# Fitting a minibinder to cytochrome c-551

The starting design was a helical, 90-residue minibinder set against a proline-rich surface, mostly loops, on bacterial cytochrome c-551.

Target sequence: MKNRLLALLVSAAALSLQPALAQDGLALFNSKPCAACHSVDSKRVGPALKDVAQKNAGVKDAVTTLASHIKNGTQGNWGPIPMPPNPVTDDEAKVLAEWILSLK

Starting design: SGYAKYFRALKNKDDLMGLAKAYSVSADYFLKKYRKTKDKKEKRIAKRNAEYIIGTLEVLAEVTKDDKDYKKDRKKFKKLKKKYEKIKNQ

Predicted structure:
Amino acid sequence: MKNRLLALLVSAAALSLQPALAQDGLALFNSKPCAACHSVDSKRVGPALKDVAQKNAGVKDAVTTLASHIKNGTQGNWGPIPMPPNPVTDDEAKVLAEWILSLK
Amino acid sequence: SGYAKYFRALKNKDDLMGLAKAYSVSADYFLKKYRKTKDKKEKRIAKRNAEYIIGTLEVLAEVTKDDKDYKKDRKKFKKLKKKYEKIKNQ
């Protein structure tokens, strides 16, 4: 009984652990000025992040392109108001881009 | 600035304040980075974002001019505008 309960708990714990990517991306999003202009579900100054994910579904190199926009800034893709360059490293920009593109 | 018409198209005062925040974080970061690296690209980024902040704050002052609930905020807009005018002109 104890050994089978421990095996079930290990399996359940493994299934209940969320991907580290999702938590890292959300944490970075909240630690950077992203939420001043973005939300996941609705348009603010910038597009809803779900809309960014949907527009980029199946697009080649979408992670690399979006990471570059996050790090270097962008304008014209979603309207005329520029998104500024953000204080992020290359790795942080990649984590954010991967997280954004995973949103449904 | 040339972006004021786009900032005016934002109908939400909180969105304008968020936009000013985002530009200020970028301007301050790249000015600090320029002071360390002396890379003129960092200075140009900081000055460009300072222009965006100034334009955003001008629109905020305009759209809140008759709103008594924004009286304290308009004083903050003036102080911030002076800060970023100094950065823009460096």
């Amino acid at each position: 009984m104890k050994n089978r309960l421990l095996a079930l708990l290990v399996s359940a714990a493994a299934l209940s652990l969320q991907p580290a990517l999702a938590q890292d991306g959300l944490a970075l999003f909240n630690s950077k000025p992203c939420a001043a202009c973005h939300s996941v579900d609705s348009k603010r100054v910038g597009p809803a992040l779900k809309d960014v994910a949907q527009k980029n579904a199946g697009v080649k190199d979408a992670v690399t392109t979006l990471a570059s926009h996050i790090k270097n800034g962008t304008q014209g893709n979603w309207g005329p108001i520029p998104m500024p360059p953000n204080p992020v490293t290359d790795d942080e920009a990649k984590v954010l881009a991967e997280w954004i593109l995973s949103l449904k | 600035s040339g972006y004021a018409k786009y900032f005016r198209a934002l109908k939400n005062k909180d969105d304008l304040m968020g936009l000013a925040k985002a530009y200020s974080v970028s301007a301050d970061y790249f000015l600090k980075k320029y002071r360390k690296t002396k890379d003129k690209k960092e200075k140009r980024i900081a000055k460009r974002n300072a222009e965006y902040i100034i334009g955003t704050l001008e629109v905020l002052a305009e759209v809140t001019k008759d709103d008594k609930d924004y009286k304290k905020d308009r004083k903050k807009f003036k102080k911030l505008k002076k800060k970023y005018e100094k950065i823009k002109n460096q």

The binder's second helix ran from the target's Arg44 and Val45 across to its Pro84, Pro85 and Pro87. Helix 1 covered target Pro80 and Ile81, while helix 3 met target Pro82 and Pro85. All structures and effects described here were computed, not measured.

## 1. F7Y+Y52W

Binder Phe7 in helix 1 lay against target Ile81, and binder Tyr52 in helix 3 against target Pro82. The pair of mutations was predicted to stabilize binding and became the baseline. Both new rings kept those partners, although binder Ile45 lost target Pro85. Larger rings may have covered the loop better, but neither mutation was tested alone.

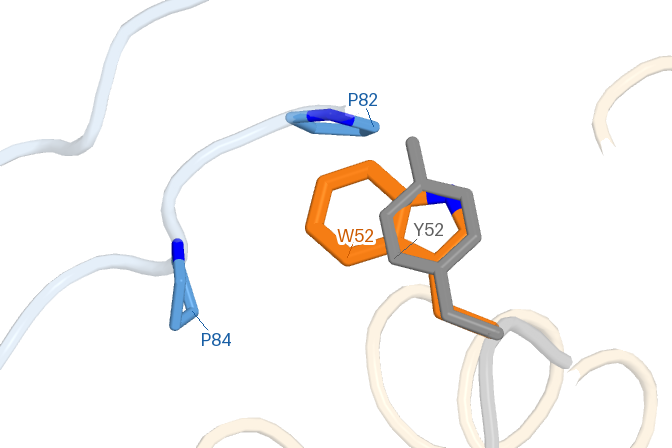
Y52W beside target Pro82 and Pro84, with the old side chain gray, the new one orange and target residues blue. Dashes in these pictures mark polar contacts in a single prediction; the text goes by what most predictions agree on, which may be fewer bonds.

## 2. D15N+L19K

In binder helix 2, Asp15 formed a salt bridge with target Arg44 and touched target Val45, while Leu19 nestled against target Cys37, Val45 and Ile81. The prediction was sharply reduced binding. No reliable pose emerged, plausibly because the design both removed a charge pair and put a charge on a nonpolar patch.

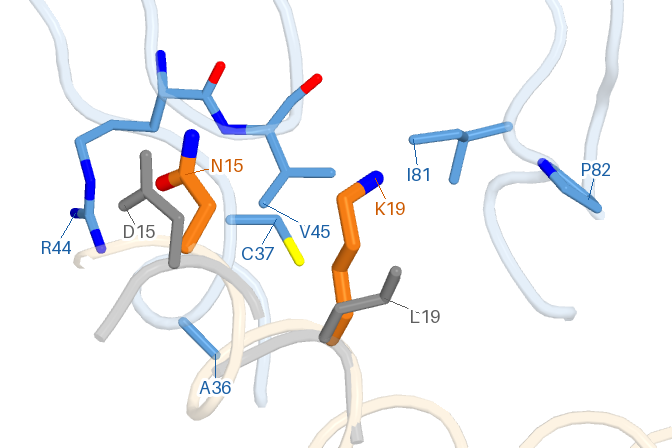
D15N+L19K overlaid on the baseline pose, near target Cys37, Arg44, Val45 and Ile81.

## 3. D15M+L19F

The same binder residues, facing target Arg44 and the Val45 patch, received hydrophobic replacements. The modelled grip was far looser than before. The binder could not be placed with confidence, suggesting that nonpolar bulk was no substitute for the salt bridge, leucine's shape, or both.

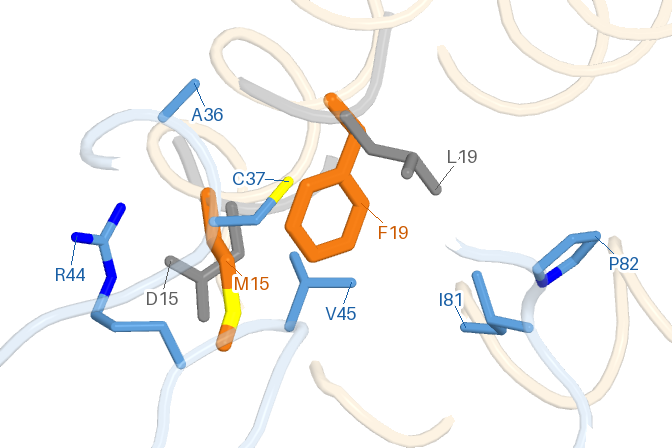
D15M+L19F overlaid on the baseline pose, near target Cys37, Arg44, Val45 and Ile81.

## 4. Y23F

Binder Tyr23 in helix 2 hydrogen-bonded to the backbone of target Pro82 and rested on target Pro84. Predicted recognition was poorer than in the baseline. Phenylalanine touched both prolines but lacked the bonding hydroxyl, the likely cause of the loss.

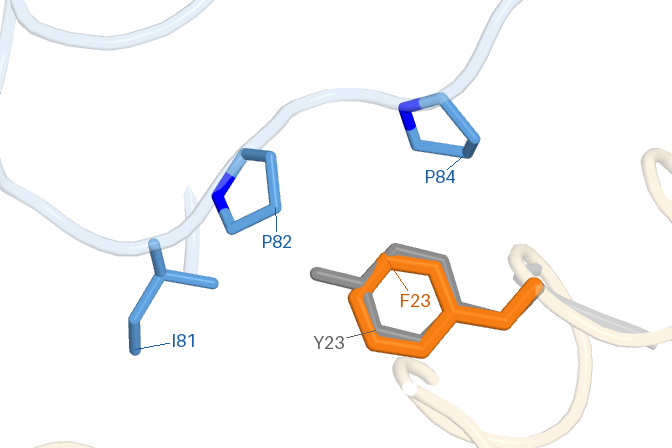
Y23F beside target Ile81, Pro82 and Pro84.

## 5. Y29F+W52I

Binder Tyr29 in helix 2 leaned on target Pro87, and binder Trp52 on target Pro82. Changing both greatly hurt computed binding and left no dependable pose. Aromatic faces pack well against proline, so losing the tryptophan was a plausible cause, though not an isolated one.

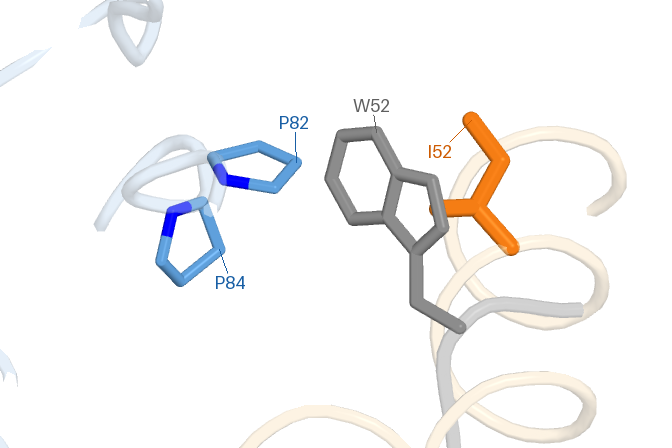
W52I overlaid on the baseline pose, near target Pro82 and Pro84.

## 6. Y6W+Y29F

Binder Tyr6 in helix 1 covered target Pro80 and Ile81, and binder Tyr29 met target Pro87. The combination was predicted to destabilize binding. Phe29 kept its partner and Trp6 also reached target Pro82, but binder Tyr3 lost that proline and its hydrogen bond to target Gln75. The bigger ring may have displaced a useful neighbor.

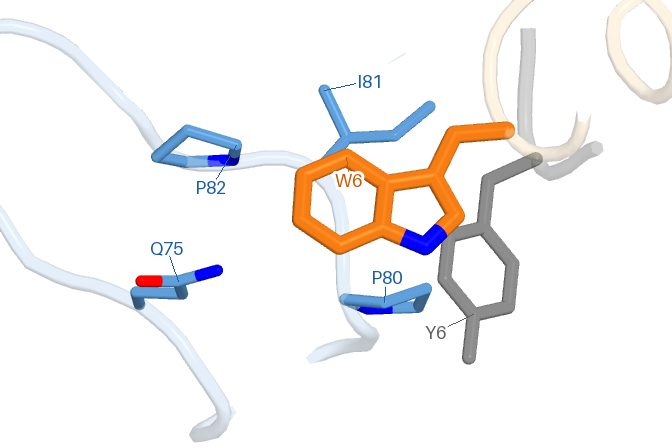
Y6W among target Gln75, Pro80, Ile81 and Pro82.

## 7. S26I

Binder Ser26 in helix 2 sat against target Pro84 and hydrogen-bonded to the backbone of target Pro85. The calculation indicated much weaker binding. Isoleucine kept Pro84 and reached target Pro33, but the hydrogen bond vanished and nearby contacts shifted. The site apparently suited a small hydrogen-bond donor.

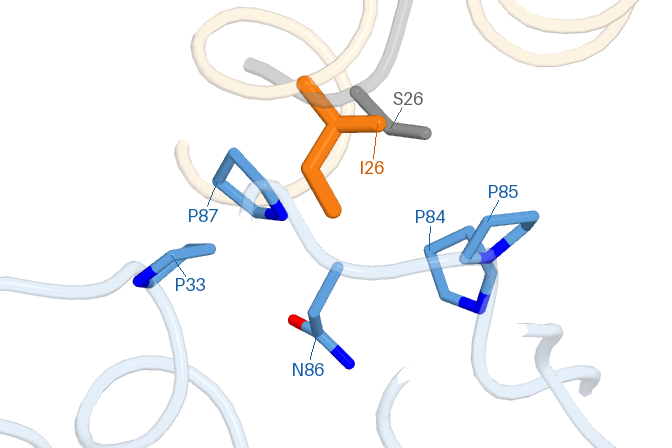
S26I near target Pro33, Pro84 and Pro85.

## 8. Y23M

Methionine replaced binder Tyr23, the partner of target Pro82 and Pro84. The expected hold was much looser than before. Like phenylalanine, methionine touched both prolines without the hydrogen bond. Its larger penalty suggested that the ring mattered too.

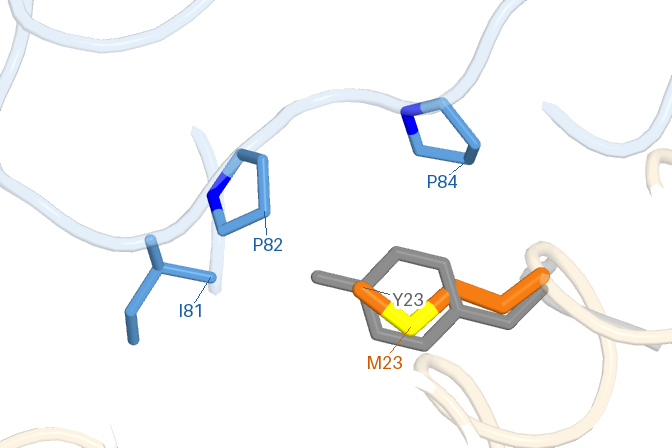
Y23M beside target Ile81, Pro82 and Pro84.

## 9. Y6E+N49T

Binder Tyr6 lay on target Pro80 and Ile81, while binder Asn49 in helix 3 only grazed target Pro84 and Pro85. Predicted recognition improved, and this design became the baseline. Glu6 kept both partners, presumably through its methylene groups, and Thr49 brushed target Pro85. Binder Tyr23 and Trp52 gained packing on target Pro82 and Pro84 respectively, while binder Val25 eased off target Pro87. Better seating of those rings may explain the joint gain.

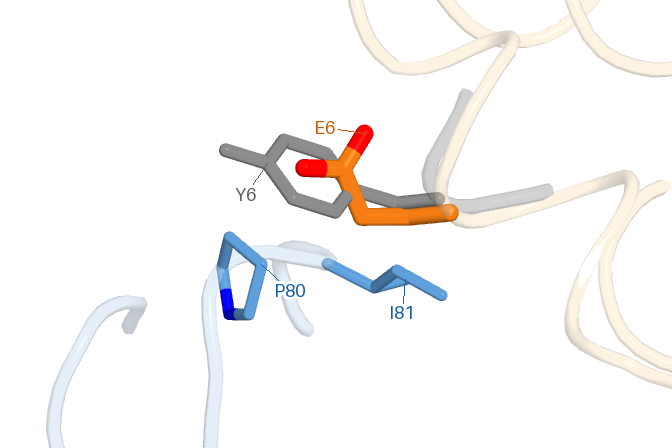
Y6E beside target Pro80 and Ile81.

## 10. I53T

Binder Ile53 in helix 3 had no lasting contact with the target. The mutation helped computed binding and joined the baseline. Threonine made no steady contact either, so the contacts did not explain the gain.

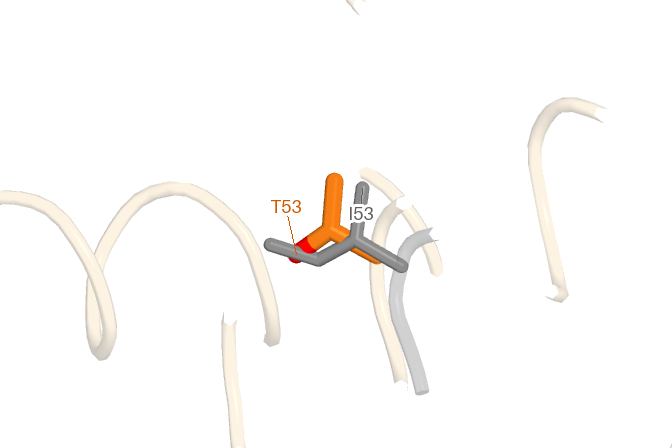
I53T, with no target residue close enough to draw.

## 11. V25T+W52I

Binder Val25 in helix 2 skimmed target Pro33 and Pro87, while binder Trp52 now spanned target Pro82 and Pro84. The pair was predicted to be strongly destabilizing. Thr25 remained marginal, Ile52 scarcely reached target Pro82, and binder Tyr23 and Ser26 lost packing. This again pointed to the missing tryptophan without isolating it.

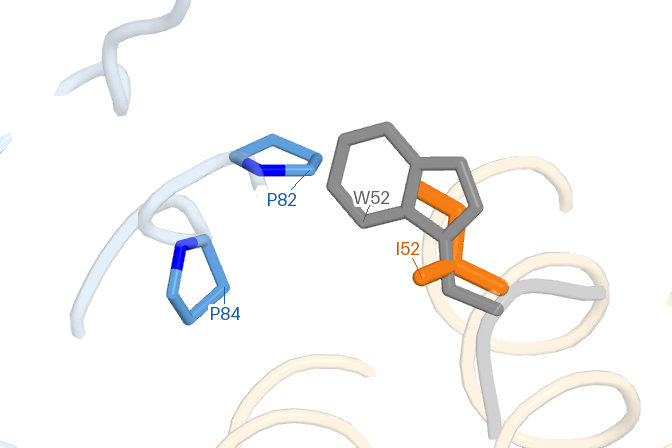
W52I beside target Pro82 and Pro84.

## 12. D15T

Binder Asp15, which paired with target Arg44 and touched target Val45, was now changed alone. The prediction was reduced binding. Threonine retained Val45 but could not form the salt bridge, implying that the negative charge contributed.

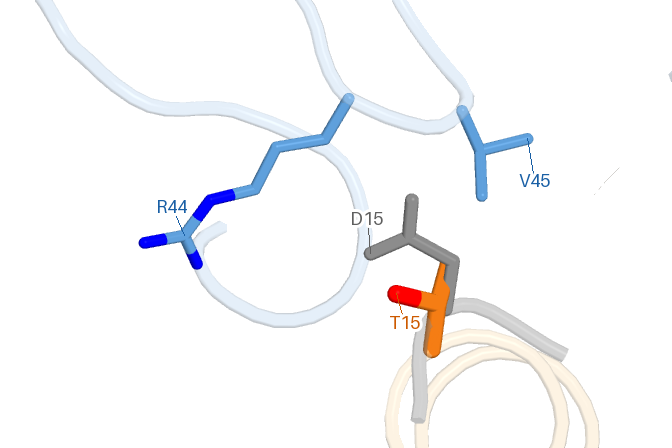
D15T beside target Arg44 and Val45.

## 13. L19Y+S26E

Binder Leu19 occupied the target's Cys37, Val45 and Ile81 patch, and binder Ser26 engaged target Pro84 and Pro85. The modelled grip was far looser, with no trustworthy pose. Either larger, polar side chain could have crowded its site.

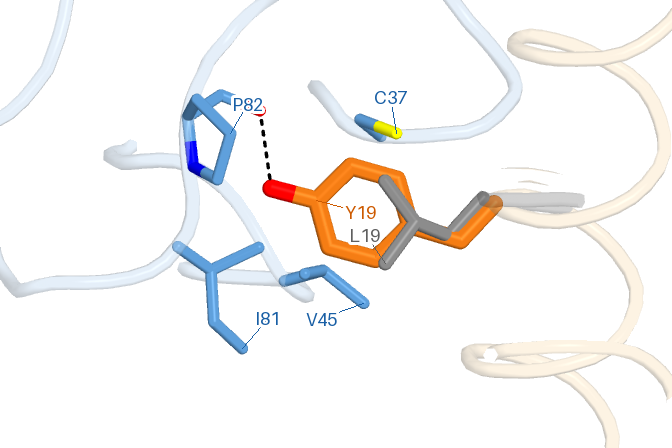
L19Y near target Cys37, Val45, Ile81 and Pro82.

## 14. A22F

Binder Ala22 in helix 2 lightly touched target Pro33, Cys37 and Pro84. Predicted recognition was far poorer than in the baseline. Phenylalanine pressed against these and target Asn86, while binder Tyr23 lost its packing on target Pro82. Despite adding contacts, the ring may have acted as a wedge.

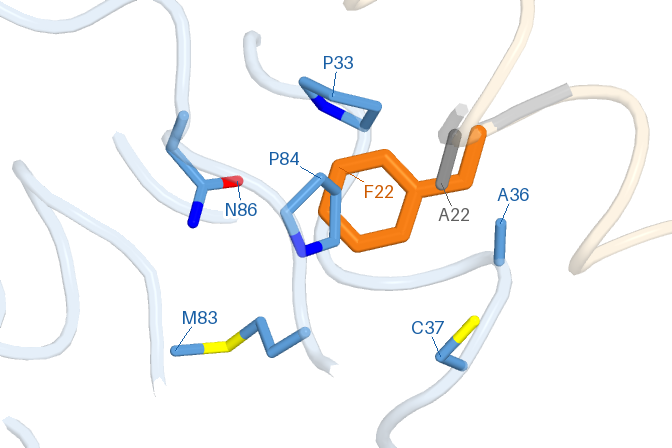
A22F among target Pro33, Cys37, Pro84 and Asn86.

## 15. Y23H

Binder Tyr23 now lay against target Pro82 and Pro84 while keeping its backbone hydrogen bond. Histidine hurt computed binding, retaining only the Pro84 contact. Its ring could donate a hydrogen bond but was probably too short to reach.

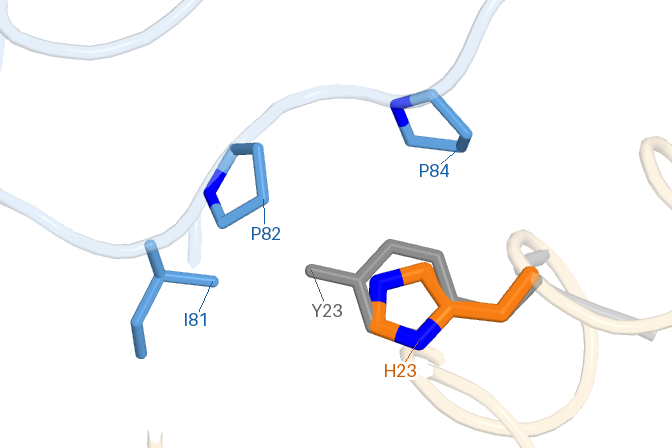
Y23H beside target Ile81, Pro82 and Pro84.

## 16. Y3K+E6Q

Tyr3, in a binder loop, hydrogen-bonded to target Gln75 and lay against it and target Pro82. Binder Glu6 touched target Pro80 and Ile81. The two mutations were predicted to destabilize binding. Gln6 kept its partners, but Lys3 held only target Pro82, and binder Tyr7 lost target Ile81. Losing Gln75 was a plausible cause, though the charge also changed at both positions.

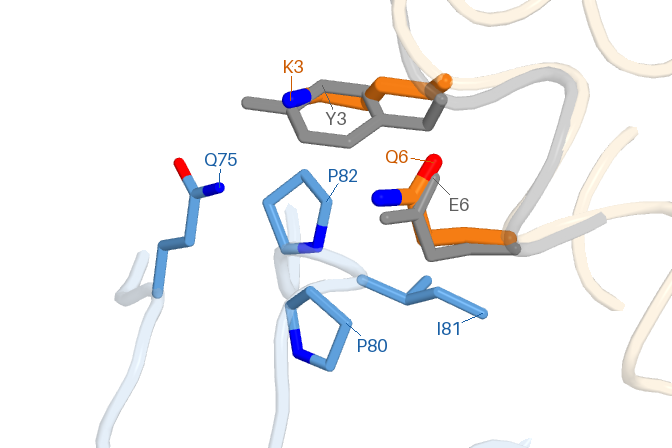
Y3K+E6Q near target Gln75, Pro80, Ile81 and Pro82.

## 17. L10K

Leu10, in the binder loop after helix 1, bridged target Val45 and Ile81. The expected hold was much looser than before. Lysine found no stable partner, probably because its charge favored water over this nonpolar patch.

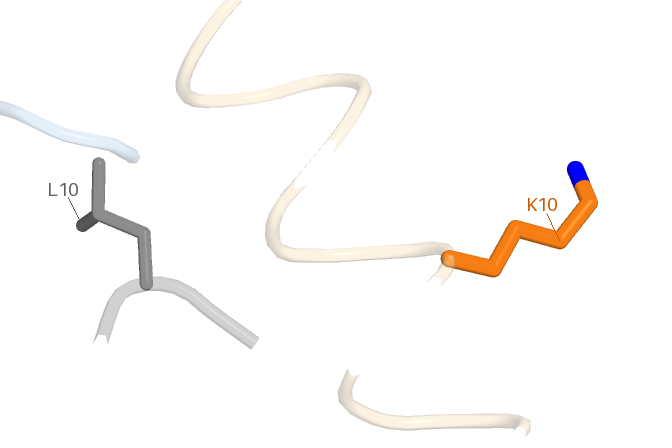
L10K, with the old binder overlaid on the new pose and no target residue close enough to draw.

## The final design and what the target wants

The best design was design 10, which carried Y6E+F7Y+N49T+Y52W+I53T. It had a confidently modelled interface and was predicted to bind far better than the start.

Final design: SGYAKEYRALKNKDDLMGLAKAYSVSADYFLKKYRKTKDKKEKRIAKRTAEWTIGTLEVLAEVTKDDKDYKKDRKKFKKLKKKYEKIKNQ

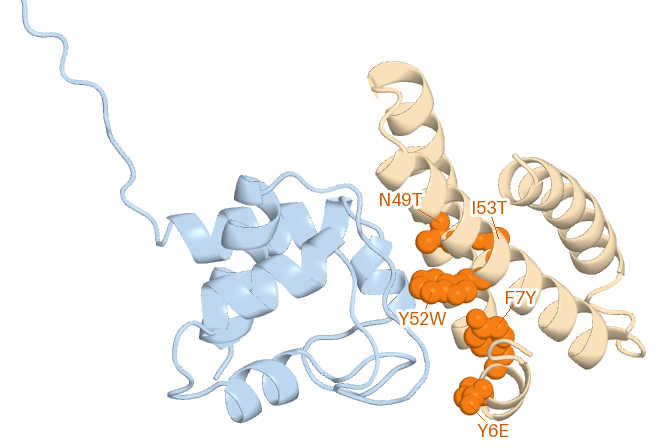
The final complex, with the target pale blue, the binder pale orange and side chains that differ from the start as orange spheres.

The predictions favored leucines at binder positions 10 and 19 against target Val45 and Ile81, with aspartate at 15 facing target Arg44. Along the target's proline-rich loop, they favored the binder's Tyr23 and Ser26 as hydrogen-bond donors to the backbone and a small residue at 22. Paired mutations also supported tryptophan at 52 and tyrosine at 3, though less directly.

They disfavored lysine on the nonpolar patch, bulk at binder positions 22 and 26, and giving up a hydrogen bond or salt bridge for packing alone.